The target was a permease prefix domain 1-containing protein from Peptostreptococcaceae: MEKIDKYLYLLYKGDNSSEVLELKEELREHLILSANEFIEQGYTEEEAYDKAIEKFDGGKDMLNELHKTLKTTKHKNIRLCFKSMLIL

The starting antibody Fv (chains H: and L:, each numbered sequentially; target residues carry no prefix) was: VH: QVQLPESGPRLVKPSETLSLTCSVSGESISNYEVLWTWIRQHPGKGLEWIGNILYRAGTDYSPSLKTRLTISIDTSKNQFYLRLNSATAADTAVYYCARDSLLTDSDGGMSASLSVWGQGTTVTVSS VL: DIVMTQSPLSLPVTPGEPASISCRSSQSLLNSDGKDLLDWYLQKPGQSPQLLIYLASIRISGVPDRFSGSGSGTYFTLKISRVEAEDVGVYYCMQSLQSPDTFGQGTKVEIK

Structure prediction before any mutation:
Amino acid sequence: MEKIDKYLYLLYKGDNSSEVLELKEELREHLILSANEFIEQGYTEEEAYDKAIEKFDGGKDMLNELHKTLKTTKHKNIRLCFKSMLIL
Amino acid sequence: QVQLPESGPRLVKPSETLSLTCSVSGESISNYEVLWTWIRQHPGKGLEWIGNILYRAGTDYSPSLKTRLTISIDTSKNQFYLRLNSATAADTAVYYCARDSLLTDSDGGMSASLSVWGQGTTVTVSS
Amino acid sequence: DIVMTQSPLSLPVTPGEPASISCRSSQSLLNSDGKDLLDWYLQKPGQSPQLLIYLASIRISGVPDRFSGSGSGTYFTLKISRVEAEDVGVYYCMQSLQSPDTFGQGTKVEIK
């Protein structure tokens, strides 16, 4: 939990726009759910957060698409766009 | 104990590329809680933030240098690098690498603060 | 960019007496959780800078309690209650709220 918040803080350090704050909330929810899946597989809490972050970070195309969406989408659409990308 | 020695050529000719290495010892550079950072100090002047890299999460660059600047990481060597193209005399400085880590208070406040610095290496850009 | 302005730029002090350094930012340094993202660094002669204080007022482990940071928003102060010979050097404030991170010009503290 704390590790996810630290990762997201550093990932977007220096950008406090409302768009980034909204995206960070959605990413936090995603990473928590991902870590819970690893915990269910028998990993410790610390290991699970590391694996969730590594899995998300290894999906660099998703990060690029999310940042592109930030530049072109109104606030209300960011949550929908992010959730649509996760289905894929 | 974390140490961050900088290395690289002390003399760089104008128009050539300034390249420096920071060798991280005492911890793994593969750390989501650290921004691996370059700072410089021009002769007789103060400190200037250059940019940083977050393990597997990308870089943030000073706008004044961004078009010439690359910061990269090599986890197998536990090193990160500064590359500044098209050097000019204005790039003459002492270059520091630094560990920019998250520090907290009892209220859950967080700050990215430059907790460990290298010893600095002087780079002169001159013909 | 957030401009950080320090005063004074040169501060000769008598050992055992107090010293005070101010730092002013062109914008508020309060982040969304109500914390000021302001650091203080000391660069002793011939050394690399070292972190003294973060979040405007919190001393790093090992920093003597004669150092104290205060202020909020756009105006911050570093105080040394009783200056010692080892405190000489250049003090810098730095903000990390908005990229790029920016430093004040530095305040040179010297024994007179």

All structures and binding changes came from computational modelling of the interface, and none was measured.

## Round 1

The replacements were H:Y55R, H:R56Y, H:A57F and L:L37M. H:R56 had formed a salt bridge with target D57, while the other three only grazed the target. Predicted binding was essentially unchanged, so the starting Fv remained the working design. H:R55 took over the bridge and H:F57 lay against target residues G59 to D61 and L63, but H:L102 lost L10, perhaps offsetting the gain.

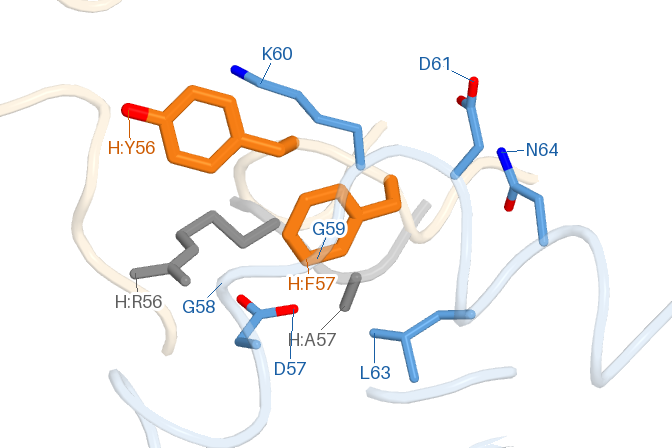
H:A57F and H:R56Y near target D57 to N64, with the old binder overlaid on the new pose (old side chains gray, new orange, target blue). Here and below, any dashes link polar atoms that lie close in one sampled model; only those that persist from model to model count as bonds in the text.

## Round 2

H:R56L removed the arginine paired with D57, and H:L102R changed a leucine resting against target K6, Y9 and L10. Predicted binding was greatly reduced. No reliable pose emerged, although a positive charge plausibly fitted poorly beside K6 and the nonpolar L10.

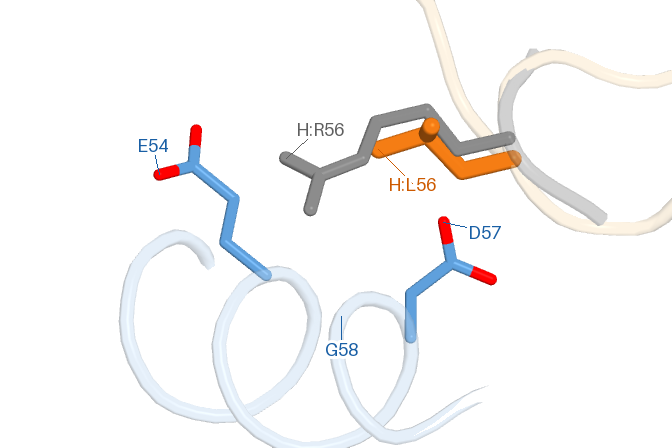
H:R56L overlaid on the earlier pose, near target E54, D57 and G58.

## Round 3

H:R56W and H:L102D altered the same two positions, joined by H:Y55N near D57 and by H:Y32D, whose tyrosine had covered Y7, I53 and E54. This sharply reduced predicted binding. The complex could not be modelled confidently; aspartates beside acidic E54 and hydrophobic L10 may have been costly.

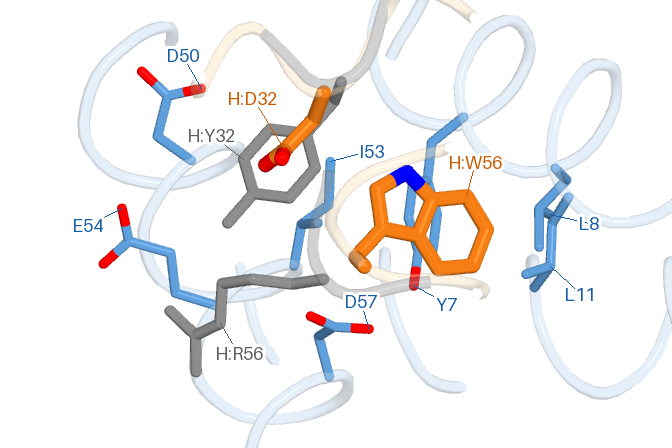
H:R56W and H:Y32D overlaid on the earlier pose, near target Y7, I53, E54 and D57.

## Round 4

H:Y32A and H:L102M changed the residues lying on Y7 and L10, while H:Y55H and H:S111D changed marginal contacts with D57 and Y9. A large reduction in predicted binding followed. The antibody shifted, bringing H:M102 to K74, N77 and C81 and losing contacts with D57, Y9 and N16. The original side chains probably helped hold the pose.

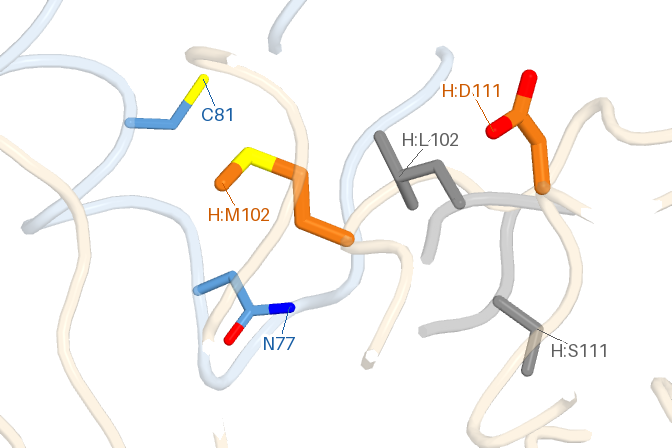
H:L102M and H:S111D with target N77 and C81, the old binder overlaid on the new pose.

## Round 5

This round combined H:E33D, H:R56G, H:A57E and L:S96R. Only H:R56, bridging to D57, had made a substantial contact. Predicted binding was severely reduced, and without a dependable pose the loss could not be traced to any one replacement.

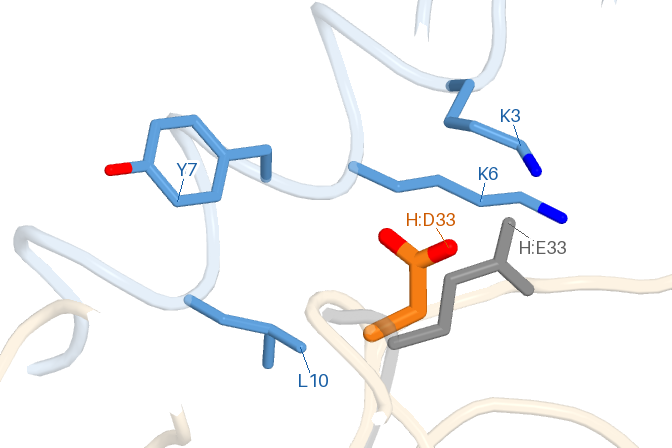
H:E33D overlaid on the earlier pose, near target K3, K6, Y7 and L10.

## Round 6

H:D100M and H:A112V both lay beside target K13, which the aspartate had brushed and the alanine had pressed against. The pair reduced predicted binding. Both new side chains contacted K13, and the valine also reached Y9 and L10. Extra nonpolar contact may not have repaid the removal of a negative charge near the lysine.

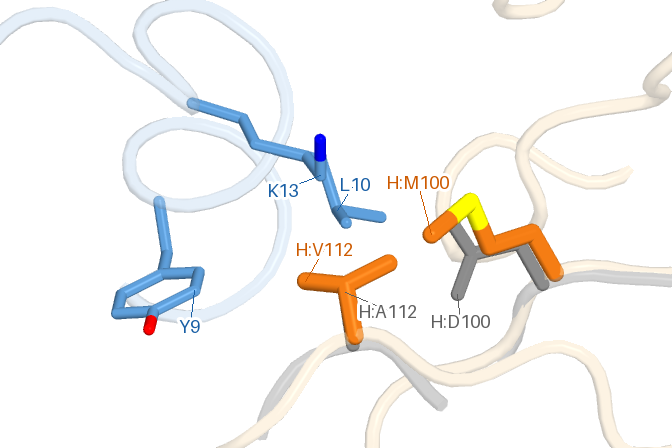
H:A112V and H:D100M beside target Y9, L10 and K13.

## Round 7

H:R56K and H:L102K placed lysines at the D57 salt bridge and on the K6, Y9 and L10 patch. Predicted binding was strongly reduced. H:K56 touched D57 without bridging, while H:K102 lost L10 and sat close to K6, suggesting both charge repulsion and poorer hydrophobic packing.

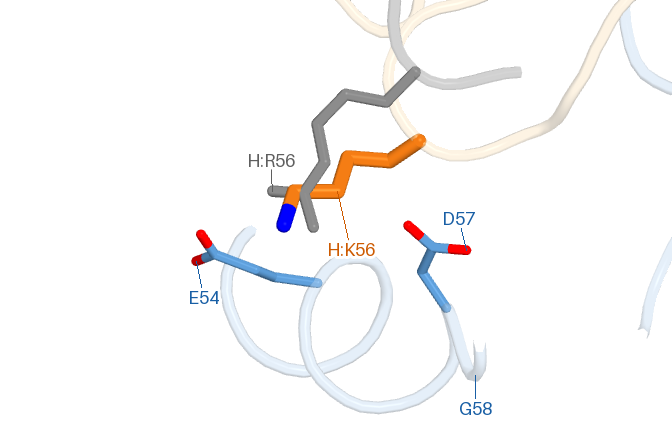
H:R56K beside target E54, D57 and G58.

## Round 8

H:L35M changed a leucine seated against L10 and K13, and H:D100P removed the aspartate near K13. The result was reduced predicted binding. Methionine kept both contacts, but proline made no stable one, H:R56 lost its bridge, and H:E33 approached the like-charged D50. Less favorable electrostatics may have been responsible.

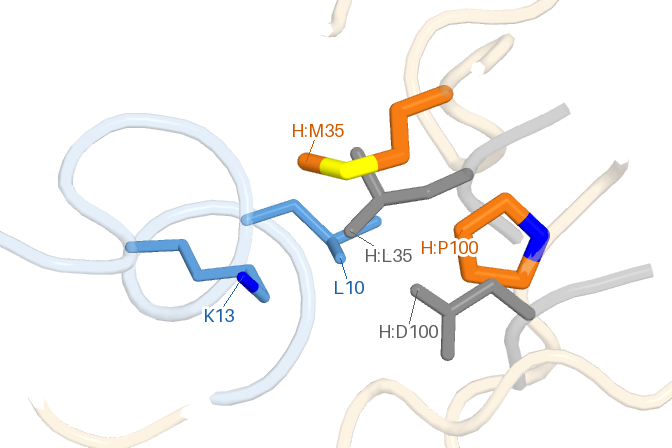
H:L35M and H:D100P with target L10 and K13.

## Round 9

H:G58Q added a side chain where there had been no consistent contact, and L:Q98E altered a residue skimming G14. Predicted binding improved, and this variant became the working design. H:Q58 settled against L11 and L63, while L:E98 stayed peripheral. Nearby, H:Y32 gained D50, H:L54 gained Y7, and H:Y55 replaced H:R56 against D57. The glutamine's added surface was a plausible cause, though it was not tested alone.

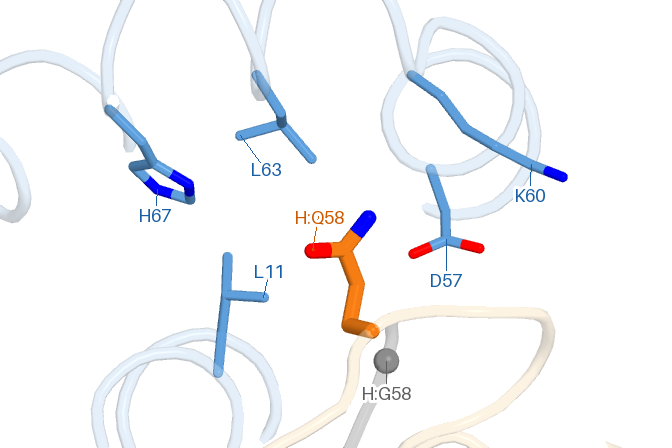
H:G58Q among target L11, D57, K60, L63 and H67.

## Round 10

H:Y55Q changed the tyrosine now against D57, and H:D100E lengthened the acid near K13. With predicted binding about the same, neither was kept. H:E100 formed a salt bridge with K13, but H:Q55 scarcely reached D57 and H:Y32 moved from D50 to D57, so gains and losses may have cancelled.

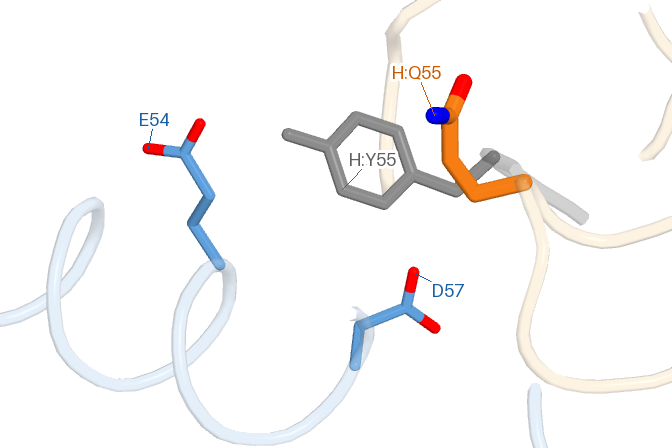
H:Y55Q near target E54 and D57.

## Round 11

H:L35E put an acid in place of the leucine on L10 and K13, while H:Y55N shortened the side chain against D57. Predicted binding was greatly reduced, even though H:E35 bridged to K13 and H:N55 hydrogen-bonded to D57. H:L54 lost L11, and stripping water from a carboxylate beside L10 probably cost more than the bridge returned.

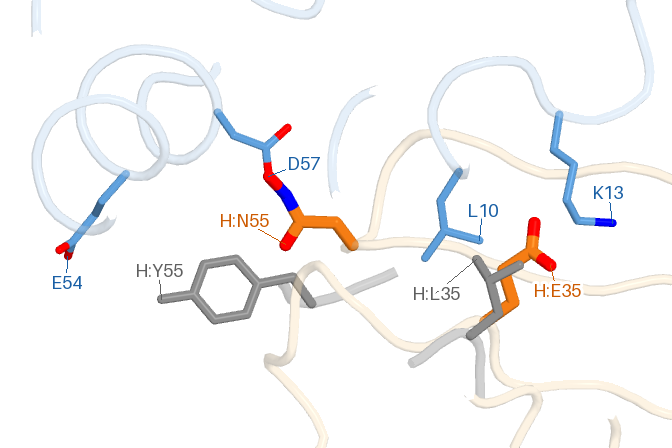
H:L35E and H:Y55N with target L10, K13, E54 and D57.

## Round 12

H:Q58R changed the glutamine on L11 and L63, and L:D101E extended an aspartate salt-bridged to K13. Together they reduced predicted binding. H:R58 left L63 and hydrogen-bonded to the backbone of L10, L11 and K13, while both L:E101 and H:D100 bridged to K13. These mostly favorable contacts did not explain the loss.

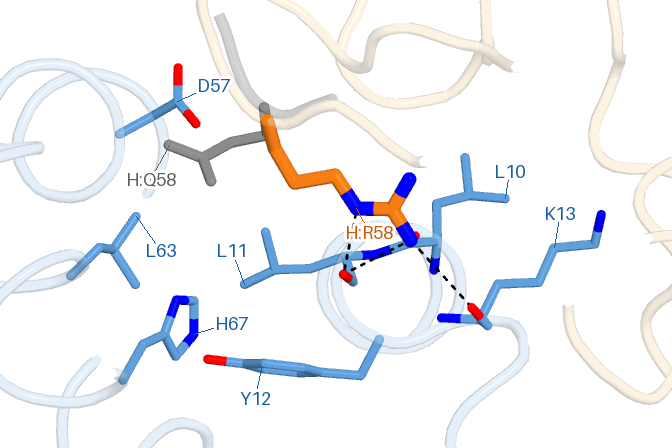
H:Q58R near target L10 to K13, L63 and H67.

## Round 13

H:R56G removed an arginine that now only skirted E54, D57 and G58, and H:M110L changed a residue holding Y9 through packing and a backbone hydrogen bond. Predicted binding showed little change, and the working design stood. H:L110 preserved both interactions, while H:G56 made only faint contacts. The arginine was apparently dispensable in this setting.

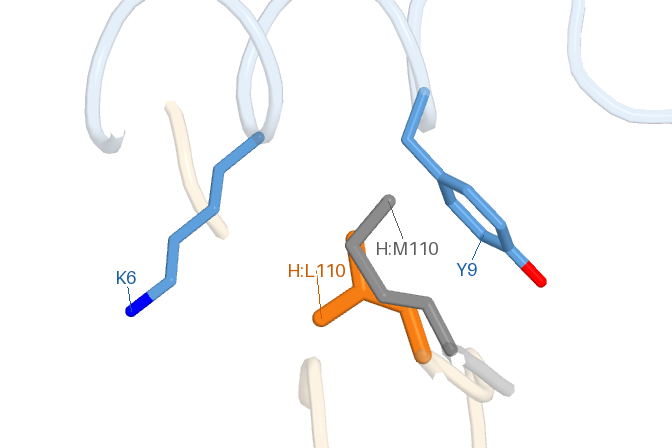
H:M110L beside target K6 and Y9.

## Round 14

H:L35F enlarged the leucine on L10 and K13, and L:L97F enlarged one with a backbone hydrogen bond to N16. Predicted binding was much reduced. Those contacts survived, and L:F97 added packing against N16, but the packing on D50, Y7 and D57 gained in round 9 was lost. The bulkier rings may have disturbed the surrounding fit.

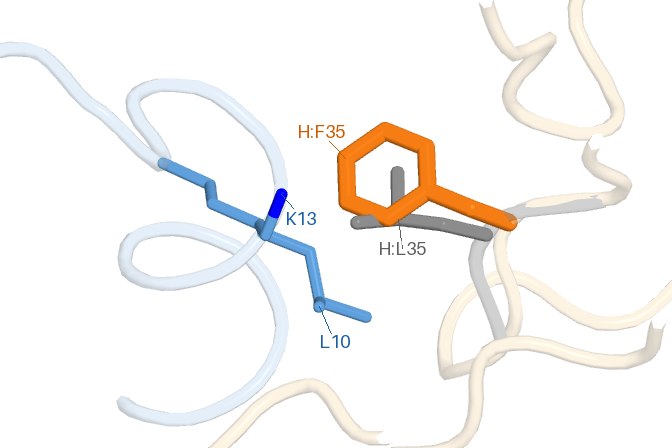
H:L35F against target L10 and K13.

## Round 15

H:L35Y changed the same heavy-chain leucine, and H:L54P changed another that touched Y7, L10 and L11. The reduction in predicted binding was large, and no trustworthy pose was found. Tyrosine may have crowded the site, while proline could have distorted its loop.

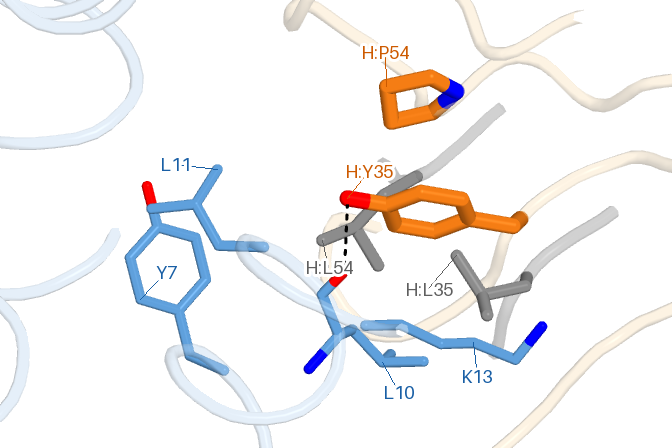
H:L35Y and H:L54P overlaid on the earlier pose, near target Y7, L10, L11 and K13.

## Round 16

H:Y32R replaced the tyrosine that contacted Y7 and I53 and hydrogen-bonded to D50, and H:M110L returned at Y9. Predicted binding improved, and both entered the working design. H:R32 kept Y7 and I53 while forming a salt bridge with D50, and H:L110 added K6. Since H:M110L had been part of a neutral pair in round 13, the arginine seemed the likelier contributor, although neither was isolated.

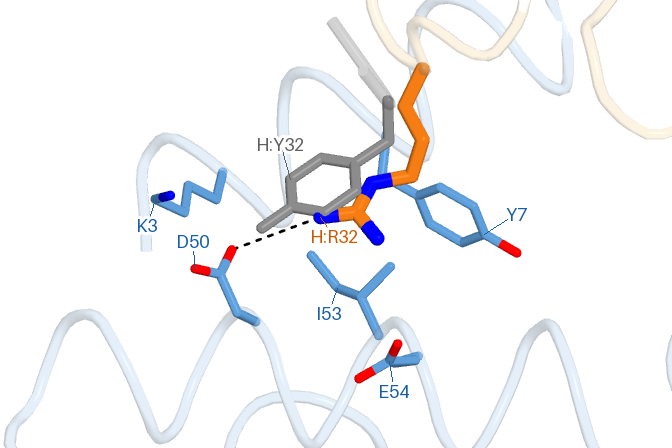
H:Y32R among target K3, Y7, D50, I53 and E54.

## Round 17

H:T59P, H:D60A, H:D100E and H:L102I came together. The threonine had made no lasting contact, both aspartates had grazed K13, and the leucine had covered K6, Y9 and L10. Predicted binding was improved, and all four were kept. H:E100 bridged to K13, H:I102 retained K6 and L10, and neither H:P59 nor H:A60 engaged the target. H:R32 left D50 and, like H:R56, paired with E54 and D57. Better charge pairing probably helped, but the H:E100 bridge had brought no net gain in round 10.

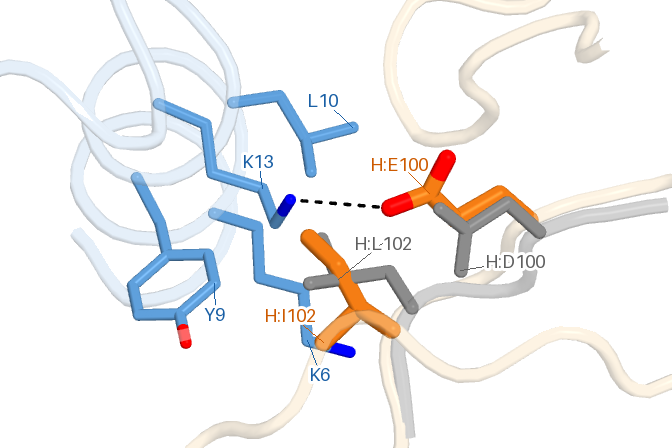
H:L102I and H:D100E beside target K6, Y9, L10 and K13.

## What the target favored

The best design came from round 17, with predicted binding greatly improved over the start. It carried H:Y32R, H:G58Q, H:T59P, H:D60A, H:D100E, H:L102I, H:M110L and L:Q98E.

Its sequence was: VH: QVQLPESGPRLVKPSETLSLTCSVSGESISNREVLWTWIRQHPGKGLEWIGNILYRAQPAYSPSLKTRLTISIDTSKNQFYLRLNSATAADTAVYYCARESILTDSDGGLSASLSVWGQGTTVTVSS VL: DIVMTQSPLSLPVTPGEPASISCRSSQSLLNSDGKDLLDWYLQKPGQSPQLLIYLASIRISGVPDRFSGSGSGTYFTLKISRVEAEDVGVYYCMQSLESPDTFGQGTKVEIK

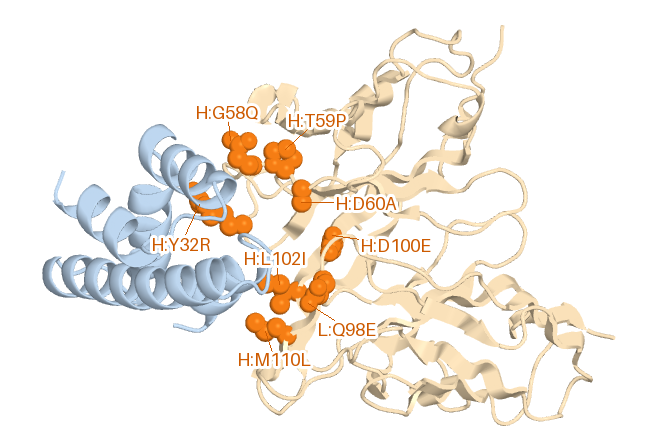
The final complex, with the target pale blue, the binder pale orange and the replaced side chains as orange spheres.

The predictions favored medium-sized aliphatic side chains over target Y9, L10 and L11: leucine at H:35 and H:54, leucine or isoleucine at H:102, and leucine or methionine at H:110. Around this patch they favored complementary charges, with H:R32 and the more dispensable H:R56 facing E54 and D57, and H:E100 and L:D101 meeting K13 beside a small H:A112. At the rim, H:Q58 reached N64 and H67, while L:S99 and L:L97 held G14 and N16 through backbone hydrogen bonds.

The predictions disfavored variants with a charge at H:102, an acid or aromatic ring at H:35, alanine or aspartate at H:32, or no acid at H:100. Because replacements always came in groups, each of these preferences remained an inference.